Fitting an antibody to the RNA-binding protein KhpA

The antibody covers a patch of KhpA, an RNA-binding protein from Actinomycetota, where a loop carrying an arginine and a histidine runs between helical stretches. More basic side chains flank the loop, and a nearby strand offers glutamate and valine. All structures and binding changes here are computed predictions, and none has been confirmed by measurement.

The target sequence: MRMDTAETIGTDQAASSMPSDKVADLVEYIVCGLVDDEDAVALDVTDSASDTLIEVSCAEQDAGRIIGRHGRTIKAIRTLARALGQRVGTAVEVEVLG

The starting antibody Fv: VH: QVQLVQSGAEVKKPGASVKVSCKGSGYTFTKYLMHWVRQAPGQRLEWIGEIDPADGEAKYNQKFKGRVTLTVDISASTAYMELSSLRSEDTAVYYCARDNPNTHGLIWGQGTLVTVSS VL: DVVMTQSPLSLPVTPGEPASISCRSSQSLLVSKVYNLLNWYLQKPGQSPQLLIYGATKRASGVPDRFSGSGSGTDFTLKISRVEAEDVGVYYCMQVLELPDTFGQGTKVEIK

Folding the sequences together gives this model.
């Protein structure tokens, strides 16, 4: 889920990347900051016409850190991801696979 | 290592207030939520509320809103629960408990018996 | 409020035999399809509660492997594979999905 250029993915703006790239980068940055084993963090991004699904994998011991008490951490991540998604033109869902 | 030490038992009359203290040690006080839970004799555990020591923001069980106030003194690493307008049904052991962000479980103090009787 | 229901409420056991405690919630405690915000506690006689299981299935540090948790969504089980004398006390399930946090009624485990 690292940076790429729009030319390598065939977008209409030569200097642009996919809208979901910014959202995926945000989610990865937050998640890697929350976990003990950031090397185990992986994002699987599935784009459709106007929707983006971000599935987060992590070490088993880290799932609770991403979810948070009352689900407050994953809810906050989703809120930010959806807000950025709206600004860049995609409806975002974030799921934690464990 | 982590310890929560609560103030001693209290005996109060109906209509009074009680303030229970909870001193935390062995951890950075401002990094963890502090919860309060009570247990009346023969009853289930009942969550009262939680406070974030970093900013003093508290959330309350609606059953107690208006009668309970949670505060902290960061310099003393101490949390407080004050319950006002006491009734006989408020007789219980009151626990402070620190949140664990990894397990979302609680690490409990020793408890404070509050007895409300005329 | 999320209602937590335990059964049985009283569980006399013979040492060395298994014990099983059920906990049901009035709504699903599963978040992100992978994590249940459900914990189990033991309150030994005269003591404050201590965490046994978190995330429905994970043992807390220092908890013997004879304790195991299972279940997801609304139905959860705590098992003790071989009950020992030190395991007596009241067992509680606790949901930490929605405020206010709520507990089951407790299951008193005692040696018969």

HC and LC mark the antibody's heavy and light chains, each numbered sequentially rather than by an antibody scheme. At the start, HC Asp99 and LC Asp101 form salt bridges with target Arg69, HC Glu50 pairs with target Arg72, and the CDR-L1 loop reaches from target Ile67 to the strand. Each mutant is built on the incumbent, the best design so far.

Following LC S32G/Y35K, how does the antibody compare with the incumbent?

Result: It is predicted to bind far worse. In CDR-L1, Ser32 hydrogen-bonds to target Arg78, Glu95 and the Val96 backbone, while LC Tyr35 rests against target Gly64 and Ile67. Glycine removes a hydroxyl, and lysine swaps a ring for a charged chain. Either could hurt, but the mutant cannot be placed reliably on the target.

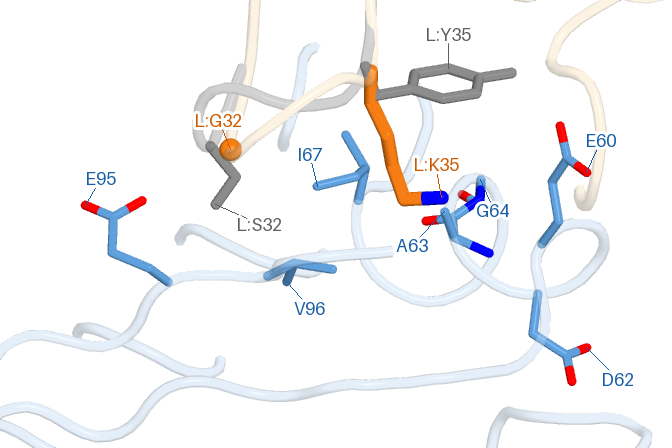
LC S32G/Y35K laid onto the earlier pose, with old side chains gray, new ones orange and target residues, including Gly64, Ile67, Glu95 and Val96, blue. In every panel, a dashed line is a polar contact in that particular model; the discussion ignores those that don't recur across predictions.

Does LC S32N give the target a stronger partner than the incumbent?

Result: No, the prediction is a weaker one. Asparagine can also form hydrogen bonds, but it is longer than serine and may not fit between target Arg78 and the strand. That is an inference, since the mutant's binding geometry is uncertain.

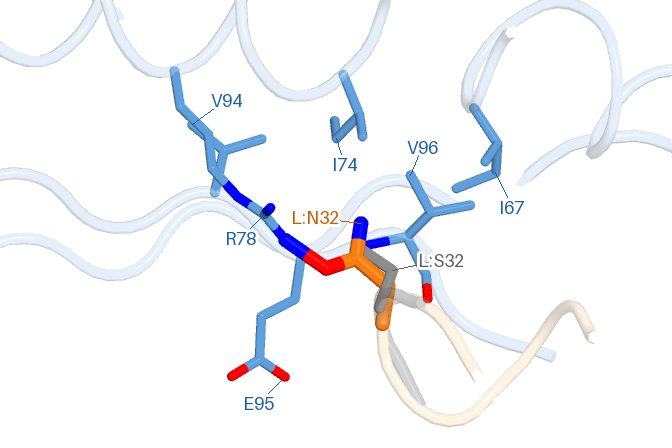
LC S32N near target Arg78, Glu95 and Val96.

Does the LC K33F/E98D mutant outperform the incumbent at binding?

Result: No, it is predicted to underperform. LC Lys33 only grazes target Glu95, as LC Glu98 does target His70. Losing a positive charge near the target's glutamate might matter, but without a trustworthy structure the contacts do not explain the drop.

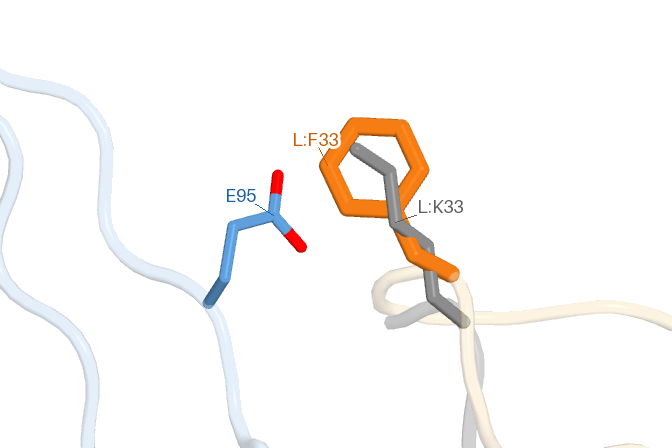
LC K33F beside target Glu95.

Does HC H104E make the antibody stick better to the target?

Result: No, predicted binding stays roughly where it was. In CDR-H3, His104 lies against target Gly64, Gly68 and Arg69, hydrogen-bonding to the backbone at Gly64 and Arg69. Glutamate keeps the packing without those bonds. Elsewhere, HC Asn102 loses target Arg65 and LC Ser32 loses target Arg78, while new light chain contacts with target Gln61 and Gly98 may compensate.

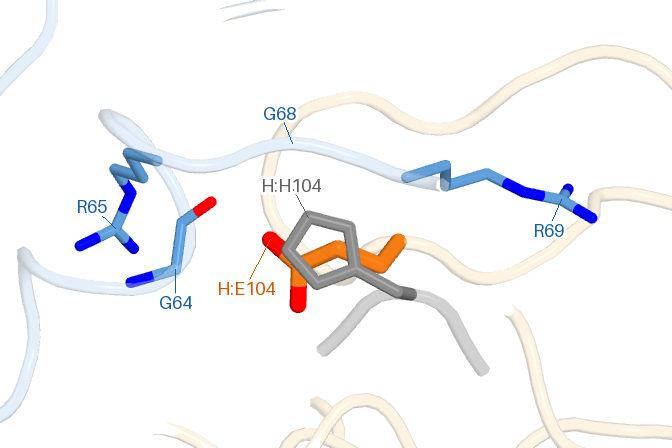
HC H104E with target Gly64, Arg65, Gly68 and Arg69.

If only mutants that improve binding are kept, does HC H104A/L106Q qualify?

Result: It doesn't; predicted binding goes down. Alanine lacks histidine's bulk and polar groups, and glutamine replaces a leucine that just brushes target Arg69. Lost packing against the target loop is a plausible cause, though no dependable pose emerges and neither mutation is isolated.

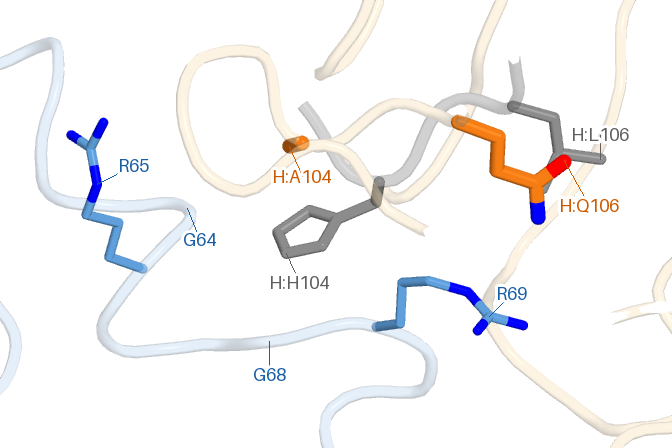
HC H104A/L106Q near target Gly64, Gly68 and Arg69.

Following LC L99Y, how does binding compare with the incumbent's?

Result: It is predicted to be comparable. In CDR-L3, Leu99 sits against target His70. Tyrosine preserves that contact and adds hydrogen bonds to target His70 and Arg72. These may merely replace bonds to water, which would leave little net gain.

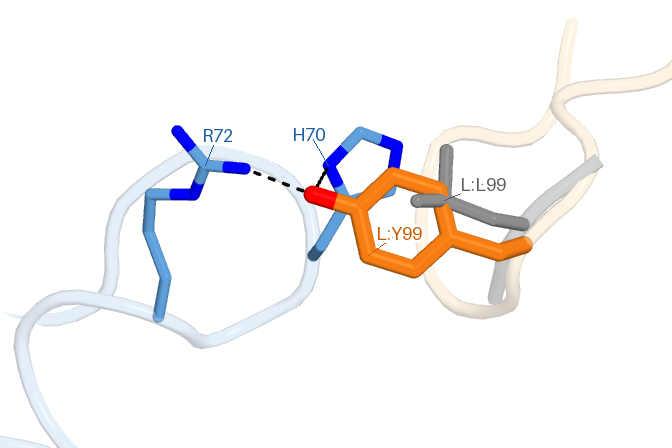
LC L99Y with target His70 and Arg72.

Does HC N102Q/LC V31N give the target a stronger partner?

Result: No, an equivalent one is predicted. HC Asn102 hydrogen-bonds to target Arg65, whereas the longer glutamine hardly meets it. LC Asn31 keeps valine's contact with target Ile67, although LC Leu37 slips off target Ile67 and His70. The contacts do not show why these losses cost so little.

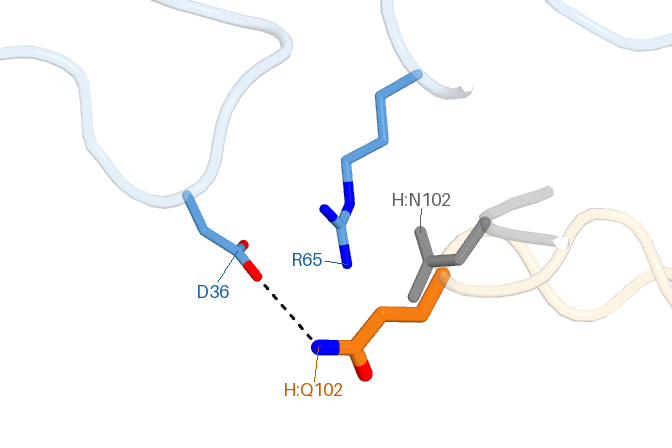
HC N102Q near target Asp36 and Arg65.

Does the LC V96A mutant outperform the incumbent?

Result: No, they are predicted to perform alike. Alanine gives up valine's packing against target Arg69, and HC His104 and LC Leu37 also lose some hold on the target loop. The backbone hydrogen bond to target His70 survives, perhaps explaining the tolerance. The starting design remains the incumbent.

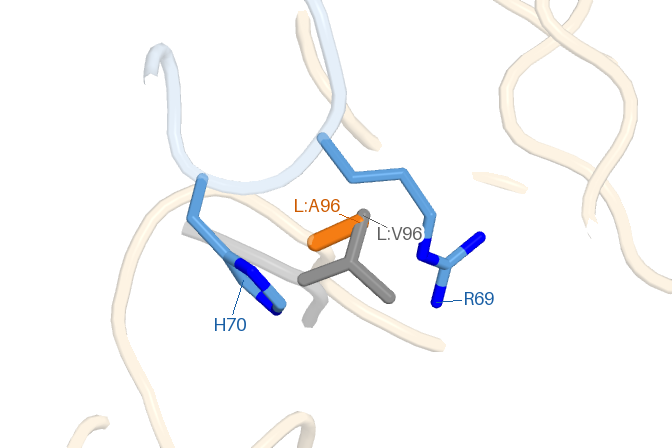
LC V96A beside target Arg69 and His70.

Does HC P101K make the antibody stick better?

Result: Yes, predicted binding improves greatly, and this mutant becomes the incumbent. Proline and lysine both only skim target Gly64 and Arg65, so direct contacts do not explain the gain. The backbones of LC Val31 and Lys33 now hydrogen-bond to target Arg78 and Glu95, respectively, while LC Ser32 loses its bond to that arginine and some light chain packing disappears. Removing proline's rigid ring from CDR-H3 may let the antibody settle differently.

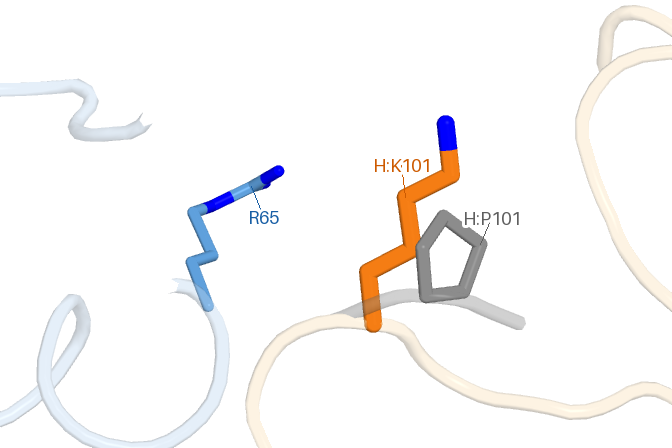
HC P101K near target Arg65.

Does HC N102S/HC H104N/LC D101E qualify as an improvement in binding?

Result: It qualifies; predicted binding goes up, and all three mutations carry forward. HC Ser102 trades asparagine's hydrogen bond to target Arg65 for one to the target's Gln61 backbone. HC Asn104 keeps the bond to target Gly64 and regains bonds to target Arg69, which the HC Gly105 backbone also engages. LC Glu101 retains the bond to target His70, packs against it, and restores the Arg69 salt bridge missing after HC P101K, perhaps through its longer reach. The fuller grip on this arginine may matter, but no single mutation can claim the credit.

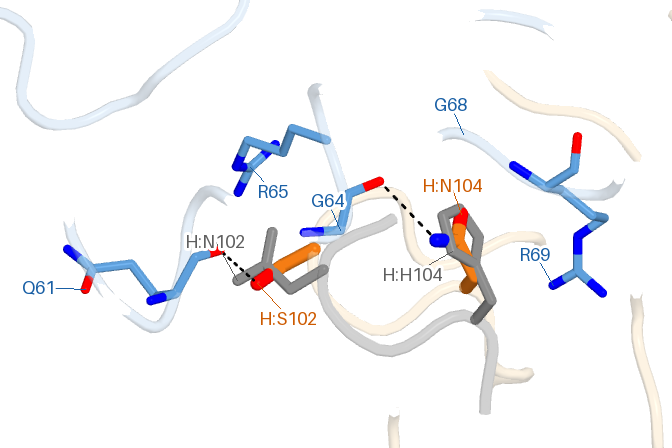
HC N102S/H104N with target Gln61, Gly64, Arg65 and Arg69.

Following HC L33F, how does the antibody compare with the incumbent?

Result: It is expected to bind comparably. In CDR-H1, Leu33 scarcely reaches target Arg72, while phenylalanine packs against it. Aromatic rings often pair well with arginine, but this contact brings no clear benefit, and leucine stays.

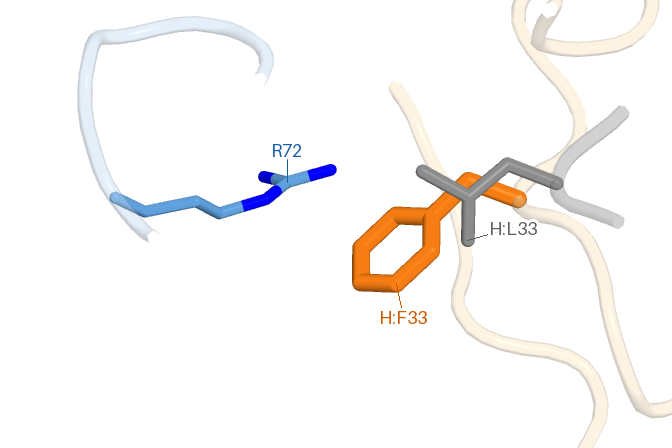
HC L33F beside target Arg72.

Does HC N100D/LC V34Y give the target a stronger partner than the incumbent?

Result: Yes, a stronger partner is predicted, and both mutations are kept. HC Asn100 has only a glancing contact with target Arg69, and aspartate makes no consistent contact at all. LC Tyr34 lies against target Leu97, as valine does. Extra negative charge may suit this basic surface, and the ring may cover more of the leucine, but the contacts leave the cause open.

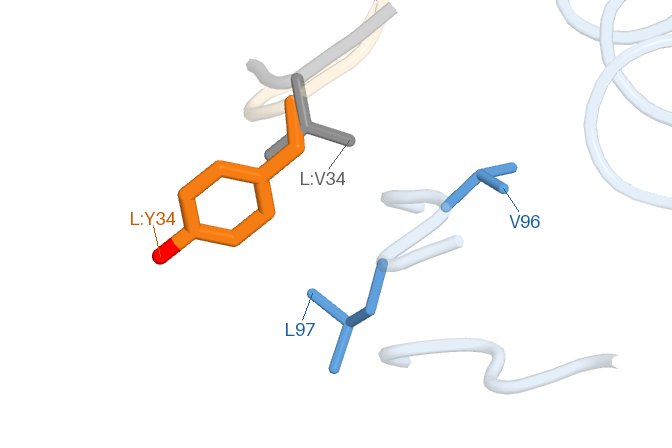
LC V34Y with target Val96 and Leu97.

Does the HC G105Y/LC S32Y mutant outperform the incumbent?

Result: No, it is predicted to underperform by a wide margin. HC Tyr105 loses glycine's backbone bond to target Arg69, and its CDR-H3 neighbors lose bonds to target Gln61 and Gly64. LC Tyr32 abandons serine's bonds to target Glu95 and Val96, lying instead against target Ile74, Lys75 and Arg78. Either site may be too cramped for a ring.

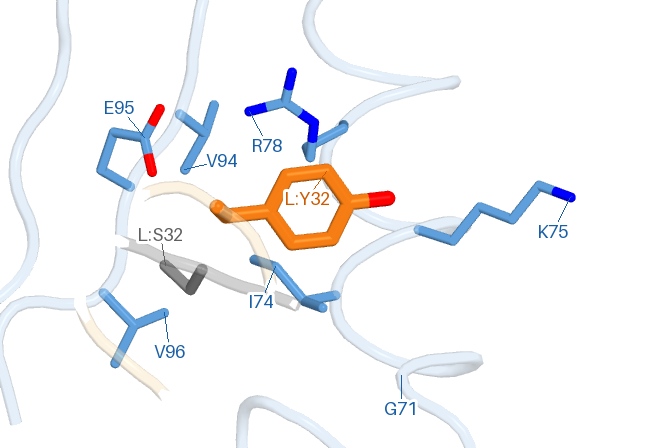
LC S32Y among target Ile74, Lys75, Arg78, Glu95 and Val96.

Does HC S102Y/LC V96T make the antibody stick better?

Result: No, it makes predicted binding worse. HC Tyr102 gains hydrogen bonds and packing with target Asp36 and Arg65 but gives up serine's bond to the target's Gln61 backbone. LC Thr96 keeps valine's contacts. Target His70 gains bonds, while HC Asn104 stops packing against target Arg69. The bulky tyrosine may displace CDR-H3, although the more polar threonine could also be responsible.

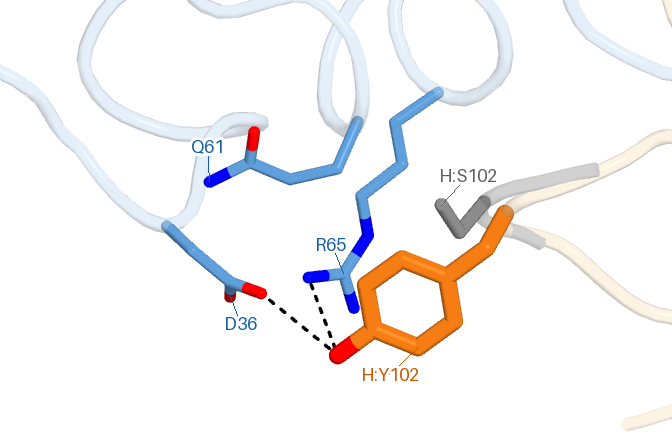
HC S102Y with target Asp36, Gln61 and Arg65.

With improved binding as the bar, does LC L37D/K58R qualify?

Result: It doesn't; predicted binding falls sharply. LC Leu37 nestles against target Ile67 and His70, which aspartate hardly reaches. In CDR-L2, Arg58 keeps lysine's charge and its contact with target Glu60. Replacing hydrophobic packing with a charge is therefore the likelier cause, though it is not tested alone.

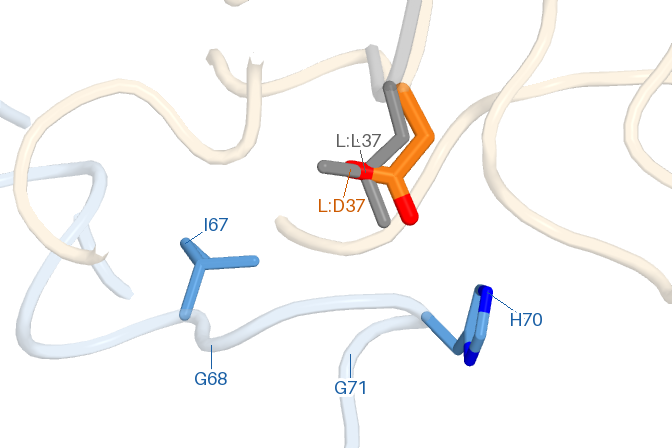
LC L37D near target Ile67, His70 and Gly71.

The best design overall carries HC N100D/P101K/N102S/H104N and LC V34Y/D101E. It is predicted to bind far better than the start, with a confidently modelled interface.

Its sequence: VH: QVQLVQSGAEVKKPGASVKVSCKGSGYTFTKYLMHWVRQAPGQRLEWIGEIDPADGEAKYNQKFKGRVTLTVDISASTAYMELSSLRSEDTAVYYCARDDKSTNGLIWGQGTLVTVSS VL: DVVMTQSPLSLPVTPGEPASISCRSSQSLLVSKYYNLLNWYLQKPGQSPQLLIYGATKRASGVPDRFSGSGSGTDFTLKISRVEAEDVGVYYCMQVLELPETFGQGTKVEIK

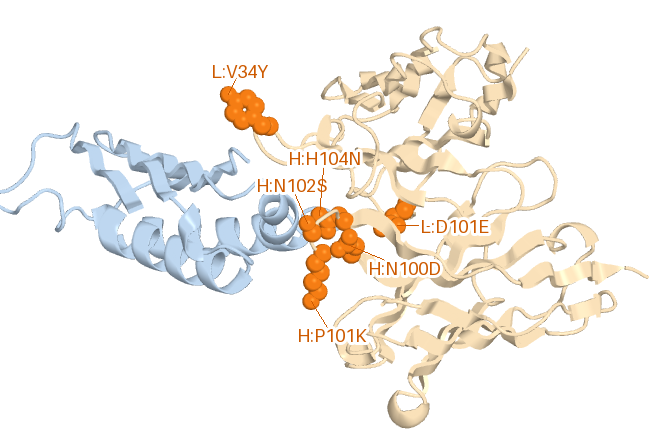
The final complex, with the target pale blue, the antibody pale orange and side chains that differ from the start as orange spheres.

The predictions favor a binder that surrounds target Arg69 and His70 with acidic side chains and hydrogen bonds. Here that means glutamate at LC 101 and compact CDR-H3 residues: Ser102, Asn104 and Gly105. HC Glu50 supplies the charge partner for target Arg72. Lysine in place of proline at HC 101 is the one gain traced to a single mutation, and in the final model its backbone bonds to that of target Arg65. HC Asp100 and LC Tyr34 are favored as a pair.

In CDR-L1, the predictions favor a small hydroxyl side chain at position 32, facing the target strand, and appear to favor Tyr35 and Leu37 covering target Ile67. They argue against replacing LC Ser32 and, on the evidence of combined mutations, against charge at LC 35 or 37, alanine at HC 104, and tyrosine at HC 102 or 105. Extra contacts alone, such as those from rings at LC 99 or HC 33, do not ensure better predicted binding.